# Fitting an antibody to an adhesin biosynthesis regulator

This site asks a binder to cover a small hydrophobic patch while satisfying the charged and polar groups around it. Leucine, alanine and tyrosine offer surface to bury, but the neighbouring aspartates, lysine and amides need partners if they are to give up their water. The target is an adhesin biosynthesis transcription regulatory protein from Gammaproteobacteria, possibly a single domain of it, and the binder is an antibody Fv.

Target sequence: MRNLIQGGESVARFKLLLQLTKISSEGVQDALQDYLCKGYSDTASAALNGVQLSNFNRALHKLNDVAAIIEQIKDLDWQHLKSVK

Starting design: VH: EVQLVQSGAEVKKPGESLKISCKGSGYTFTDEVFGWVRQMPGKGLEWMGIISPYDGKTRYSPSFQGQVTISADKSITTAYLQWSSLKASDTAMYYCARIDFSSSSALFALWGQGTLVTVSS VL: DIVMTQTPLSSPVTLGQPASISCRSSQSLLVGDGSYGLSWLQQRPGQPPRLLIYEGSKRLSGVPDRFSGSGAGTDFTLKISRVEAEDVGVYYCMQSGGTTYTFGGGTKVEIK

All structures and binding effects here are computed predictions, with no experimental measurements behind them. Binder residues carry H: or L: for the heavy or light chain, and target residues have no prefix. Numbering runs sequentially along each chain.

At the start, H:Val33 and H:Ile50 rest on the target helix bearing Ala47 and Leu48. CDR-H2 also makes polar contacts with Asp34, Lys38, Tyr40 and Asn49, while the light chain lies mainly along the stretch from Gly50 to Asn57.

## CDR-H1 and CDR-L1 at the rim

Trial 1 makes two replacements, H:T30A + L:G32I. H:Thr30 has no lasting contact with the target, and L:Gly32 only grazes Asn57. The binder bearing both is predicted to hold the target less well than the starting design. The variant cannot be placed reliably, so there are no new contacts to explain the loss.

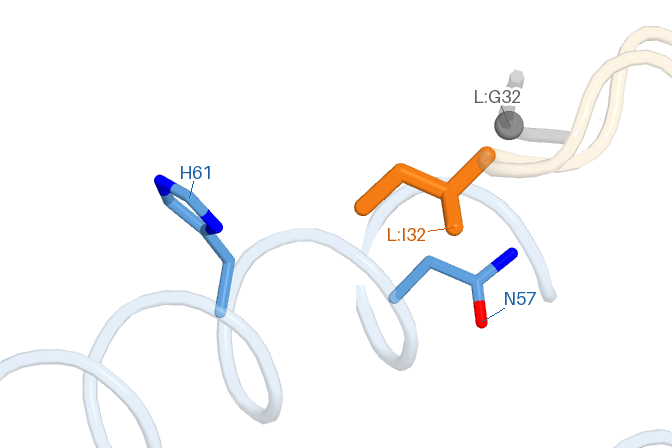
L:G32I near target Asn57 and His61, with the old side chain gray, the new one orange and target residues blue, as in all the close-ups. Here and below, any dashes link polar atoms that lie close in one sampled model; the description keeps to bonds found in a majority of the models.

Trial 2 takes L:G32I alone, replacing the same glycine beside Asn57. The replacement sharply reduces predicted affinity, and the starting design stays. Again no dependable pose emerges. A branched side chain may not fit the loop as it sits in this design. The milder loss in the first trial hints that H:T30A offsets some of the harm.

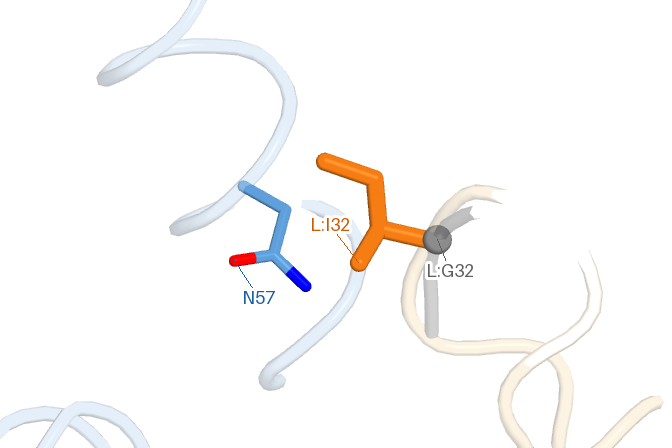
L:G32I beside target Asn57, with the variant laid onto the earlier design's pose.

## The heavy-chain loops around Tyr40 and Thr43

Trial 3 is H:S52N + H:K57F. H:Ser52 lies against Tyr40 and hydrogen-bonds to it, while H:Lys57 forms a salt bridge with Asp34 and a hydrogen bond with Asn49. Between the starting design and this variant, the better predicted binder is the starting design, by a wide margin. The variant's pose is uncertain. Phenylalanine can make neither of the lysine's polar interactions, which is a plausible cost, but the asparagine may contribute too.

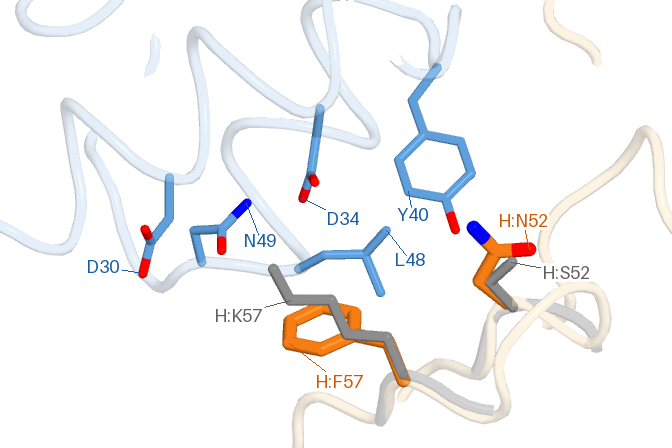
H:S52N + H:K57F laid onto the earlier design's pose, with target Asp30, Asp34, Tyr40, Leu48 and Asn49.

Trial 4 combines H:T30A + H:S104K. H:Thr30 has no steady partner, and H:Ser104, in CDR-H3, brushes Ser41, Asp42 and Thr43. The computed verdict is an improved binder, and both replacements are carried forward. H:Ala30 still makes no steady contact, and H:Lys104 only skims Gln6 and Thr43. A positive charge near Asp42 might help, but no salt bridge appears in this model. The contacts do not explain the gain, and neither replacement can claim it alone.

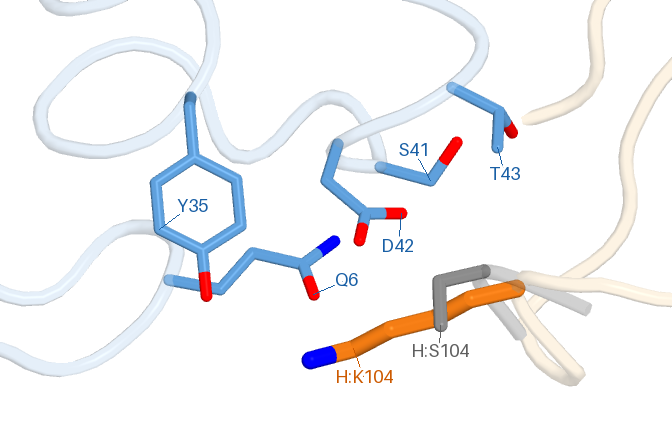
H:S104K with target Gln6, Tyr35, Ser41, Asp42 and Thr43.

## The light-chain edge and the hydrophobic patch

Trial 5 puts L:G32I into this new background, where L:Gly32 has no persistent target contact. The binder bearing it is predicted to stick far less well than the best design so far. The pose shifts, L:Ile32 just reaches Ser54 and Arg58, and L:Thr99 loses its packing against Gly50. The added bulk seems to disturb the light chain's seating while burying very little.

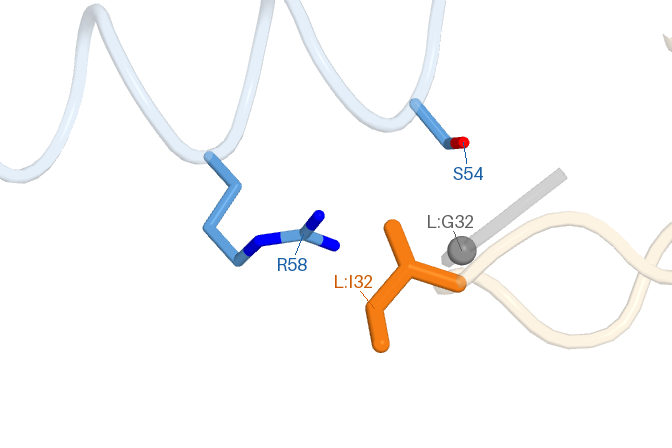
L:G32I near target Ser54 and Arg58, with the old binder laid onto the new pose.

Trial 6 is H:V33I, which adds one carbon to a CDR-H1 valine resting on Ala44. The replacement lowers predicted affinity and is not kept. H:Ile33 contacts both Ala44 and Leu48, and in a shifted pose L:Asp33 meets Ser54. These extra contacts do not account for a loss. Perhaps valine already fills the available space, so that anything larger pushes the binder out of position.

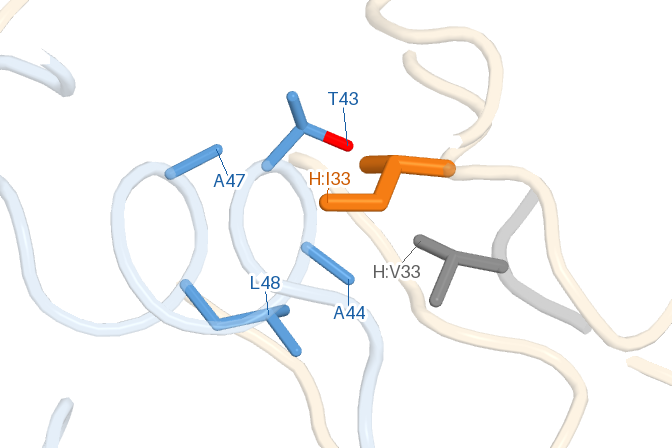
H:V33I with target Thr43, Ala44, Ala47 and Leu48.

## CDR-L3 along Gln52

Trial 7 pairs H:S105A + L:G98V. H:Ser105 has no regular target contact, and L:Gly98 lightly touches Val51 and Gln52. Of the two designs, the best so far is expected to bind much more strongly than the variant. No trustworthy pose is available. Glycine permits close approach and backbone angles that valine disfavours, so L:G98V is a reasonable suspect, though the pair is never separated.

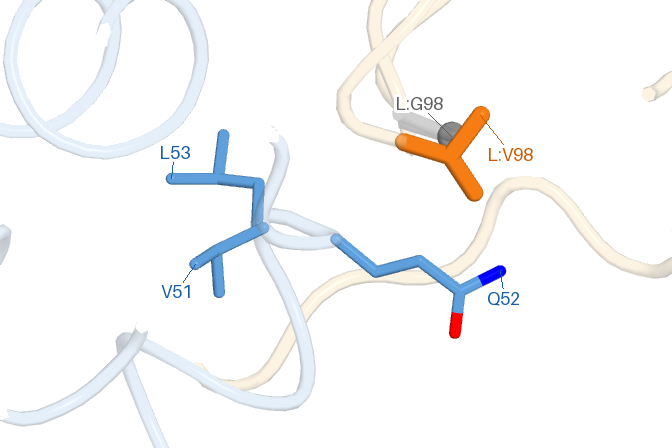
L:G98V laid onto the earlier design's pose, beside target Val51, Gln52 and Leu53.

Trial 8 is H:E32L + L:G97L. H:Glu32 makes no steady contact, while L:Gly97 grazes Gln52 and Leu53. The predicted verdict is an impaired binder, so the best design so far is unchanged. H:Leu32 finds no partner either, whereas L:Leu97 lies against Gln52 and hydrogen-bonds to it through its backbone. The contacts alone do not explain the decline. Leucine may be a poor match for this polar edge, or removing the glutamate may matter indirectly.

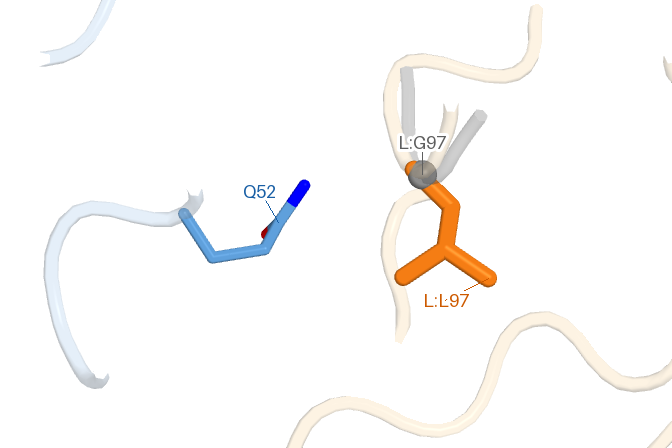
L:G97L beside target Gln52, with the old binder laid onto the new pose.

## CDR-H2 between Asp34 and Leu48

Trial 9 makes H:K57T, shortening the side chain that pairs with Asp34 and hydrogen-bonds to Asn49. The threonine variant is predicted to grip the target far more weakly than the best design so far. Its pose is unreliable, but threonine is uncharged and probably too short to reach those partners. Together with the earlier phenylalanine variant, this suggests that the position needs lysine's length and charge.

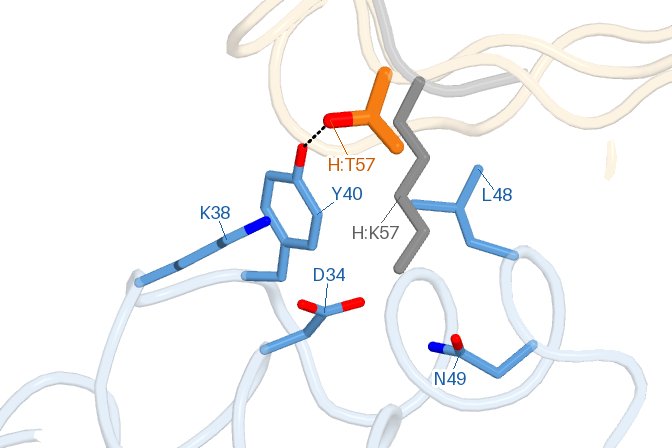
H:K57T with target Asp34, Lys38, Tyr40, Leu48 and Asn49.

Trial 10 is H:S52Y, at the serine that touches and hydrogen-bonds to Tyr40. The replacement greatly enhances predicted affinity and is carried forward. H:Tyr52 lies against Tyr40, Ala44 and Leu48, and forms a hydrogen bond to the backbone of Ser41. The likely advantage is that one residue answers both demands of the site, with a ring to cover the hydrophobic patch and a hydroxyl to satisfy a polar group at its edge.

The pose also moves. H:Tyr54 gains a hydrogen bond to the Lys38 backbone, and H:Lys104 now forms a salt bridge with Asp42 and rests on Thr43. In exchange, H:Asp55 loses its salt bridge to Lys38, and L:Thr99 leaves Gly50. Some of the benefit may come from this rearrangement.

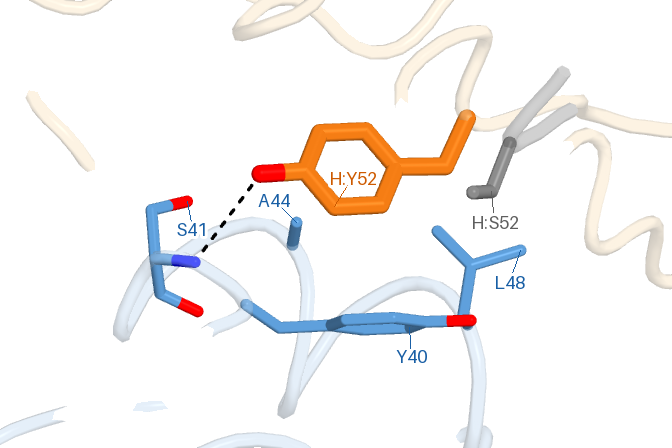
H:S52Y with target Tyr40, Ser41, Ala44 and Leu48.

## The central patch and CDR-L1

Trial 11 combines H:Y52A + L:G32I. H:Tyr52 spans Tyr40, Ala44 and Leu48, and in the current pose the backbone of L:Gly32 hydrogen-bonds to Asn55 and Arg58. Between this variant and the best design so far, the prediction strongly favours the latter. The variant has no well-defined pose. Alanine cannot supply the ring's packing or its bond to Ser41, although this trial alone cannot divide the loss between the two replacements.

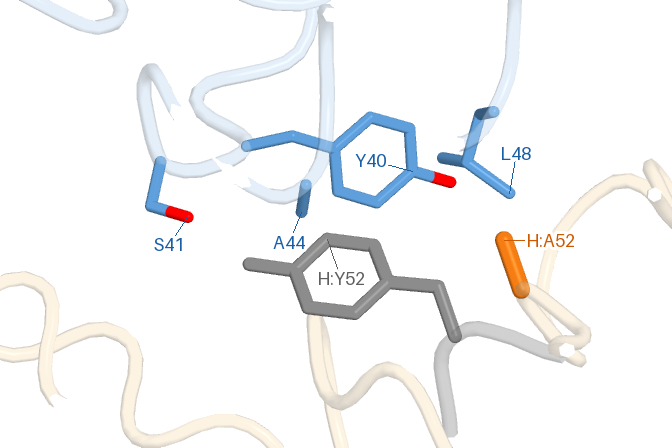
H:Y52A with target Tyr40, Ser41, Ala44 and Leu48.

Trial 12 introduces two aromatics, H:V33F + L:G32Y. H:Val33 now sits on Ala44 and Leu48, and L:Gly32 has its backbone bonds to Asn55 and Arg58. The computed verdict is a severely impaired binder. The complex cannot be modelled with confidence. Since even isoleucine is unfavourable in place of H:Val33, crowding by phenylalanine is a plausible cause.

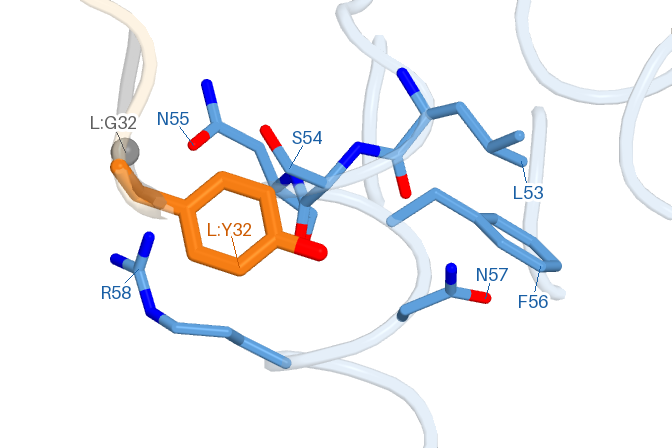
L:G32Y laid onto the earlier design's pose, alongside target Leu53 through Arg58.

Trial 13 is H:Y52E, exchanging the ring that covers the patch and bonds to Ser41 for a carboxylate. The binder bearing it is expected to stick far less well than the best design so far. No reliable pose shows where the glutamate goes. Burying a charge against Ala44 and Leu48 would probably be costly, and its ability to accept hydrogen bonds seems no substitute for the ring.

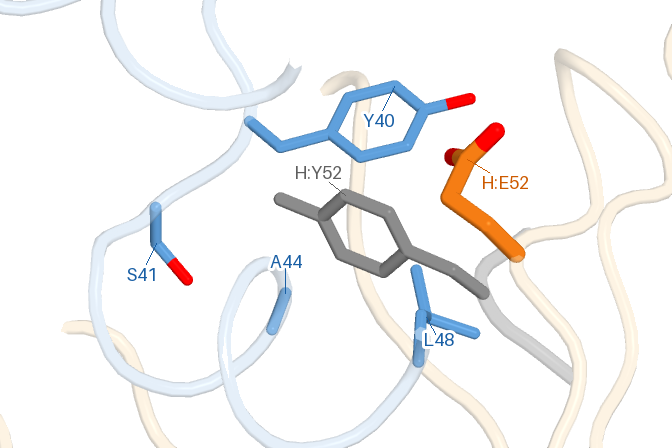
H:Y52E with target Tyr40, Ser41, Ala44 and Leu48.

Trial 14 takes L:G32Y alone, at the glycine whose backbone bonds to Asn55 and Arg58. The replacement is roughly neutral for predicted affinity, and glycine stays. L:Tyr32 packs against those same two residues, apparently trading hydrogen bonds for surface contact of similar worth. This points to H:V33F as the main liability in trial 12.

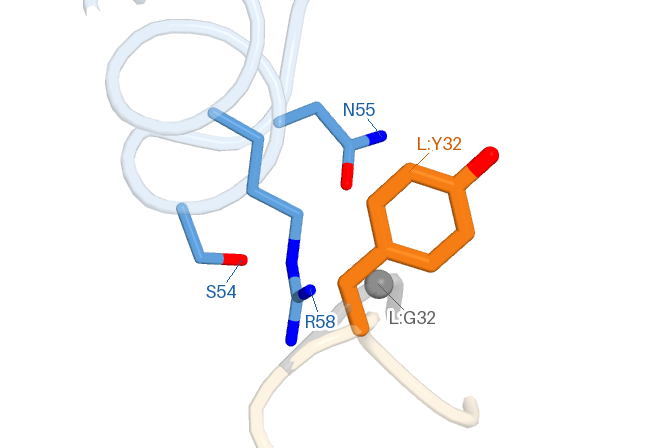
L:G32Y with target Ser54, Asn55 and Arg58.

Trial 15 removes two CDR-H2 rings with H:Y52A + H:Y54V. H:Tyr52 covers the hydrophobic patch, while H:Tyr54 lies over Gly39 and Tyr40 and bonds to the Lys38 backbone. Of the variant and the best design so far, the better predicted binder is the latter, by a long way. H:Ala52 keeps contact with Tyr40 and Leu48 but loses Ala44 and Ser41, and H:Val54 scarcely reaches Tyr40.

As the pose shifts, H:Asp55 and H:Lys57 also stop packing against Tyr40. H:Asp55 regains its salt bridge to Lys38, L:Thr99 returns to Gly50, and H:Lys57 escapes the like charge of Lys38. These compensations appear too small to make up for the lost enclosure of Tyr40 and the bonds to the target backbone.

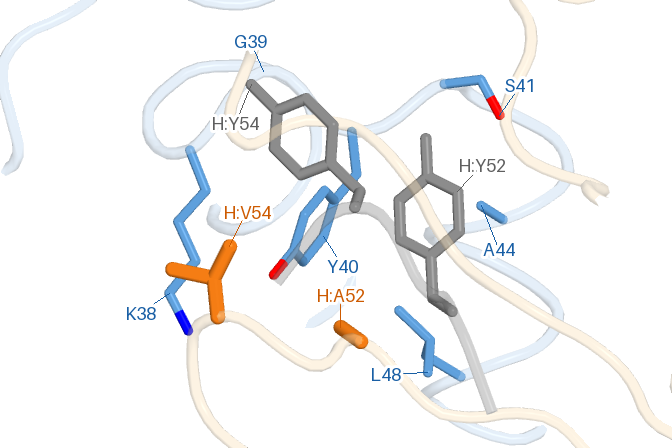
H:Y52A + H:Y54V with target Lys38, Gly39, Tyr40, Ser41, Ala44 and Leu48.

Trial 16 applies L:G32I alone, now with the glycine backbone bonded to Asn55 and Arg58. The predicted verdict is an equivalent binder, and the replacement is not adopted. L:Ile32 rests on Ser54, Asn55 and Arg58, while H:Lys104 loses its packing on Thr43. A replacement that is very costly before H:S52Y is thus tolerated after it, probably because the altered pose accommodates a side chain here. This also implicates H:Y52A as the main cause of the loss in trial 11.

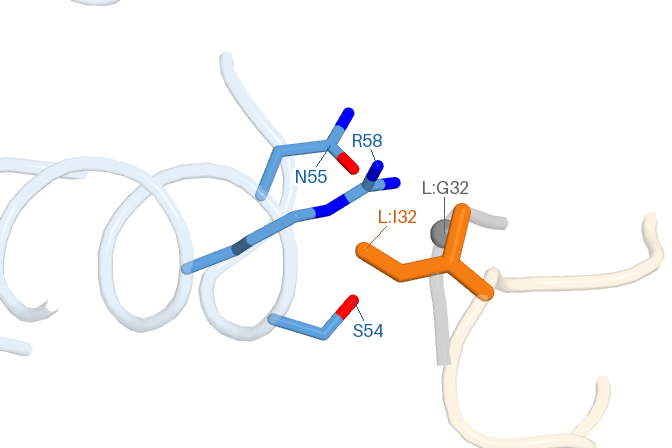
L:G32I with target Ser54, Asn55 and Arg58.

## The interface as a whole

The best design overall is that of trial 10, carrying H:T30A + H:S52Y + H:S104K. It is predicted to bind far better than the start, and its interface is modelled with confidence.

Final design: VH: EVQLVQSGAEVKKPGESLKISCKGSGYTFADEVFGWVRQMPGKGLEWMGIIYPYDGKTRYSPSFQGQVTISADKSITTAYLQWSSLKASDTAMYYCARIDFSSKSALFALWGQGTLVTVSS VL: DIVMTQTPLSSPVTLGQPASISCRSSQSLLVGDGSYGLSWLQQRPGQPPRLLIYEGSKRLSGVPDRFSGSGAGTDFTLKISRVEAEDVGVYYCMQSGGTTYTFGGGTKVEIK

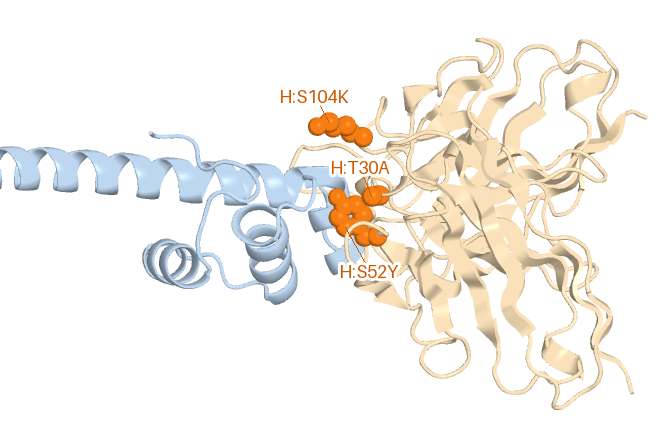
The whole final complex, with the target pale blue, the binder pale orange and the side chains that differ from the start as orange spheres.

The predictions favour an interface built around CDR-H2. The clearest preference is for H:Tyr52, whose ring covers Tyr40, Ala44 and Leu48 while it hydrogen-bonds to the Ser41 backbone. H:Tyr54 extends that cover, although its contribution is never isolated. H:Lys57 supplies a long, positive side chain for Asp34 and Asn49. H:Val33 and H:Ile50 provide aliphatic packing, and H:Arg59 bonds to the Ala47 backbone, though the latter two positions are untested. H:Lys104 suits Asp42 in the final pose, but its predicted benefit is seen only together with H:T30A.

The predictions argue against small or acidic residues in place of H:Tyr52, neutral ones in place of H:Lys57, and added bulk at H:Val33. L:Gly97 and L:Gly98 are safest left small, on the evidence of paired replacements. L:Gly32 accepts isoleucine or tyrosine once H:Tyr52 is present, but gains nothing from either. In these models, the target favours a close aromatic fit over its hydrophobic patch, with positive charges reaching the aspartates on either side.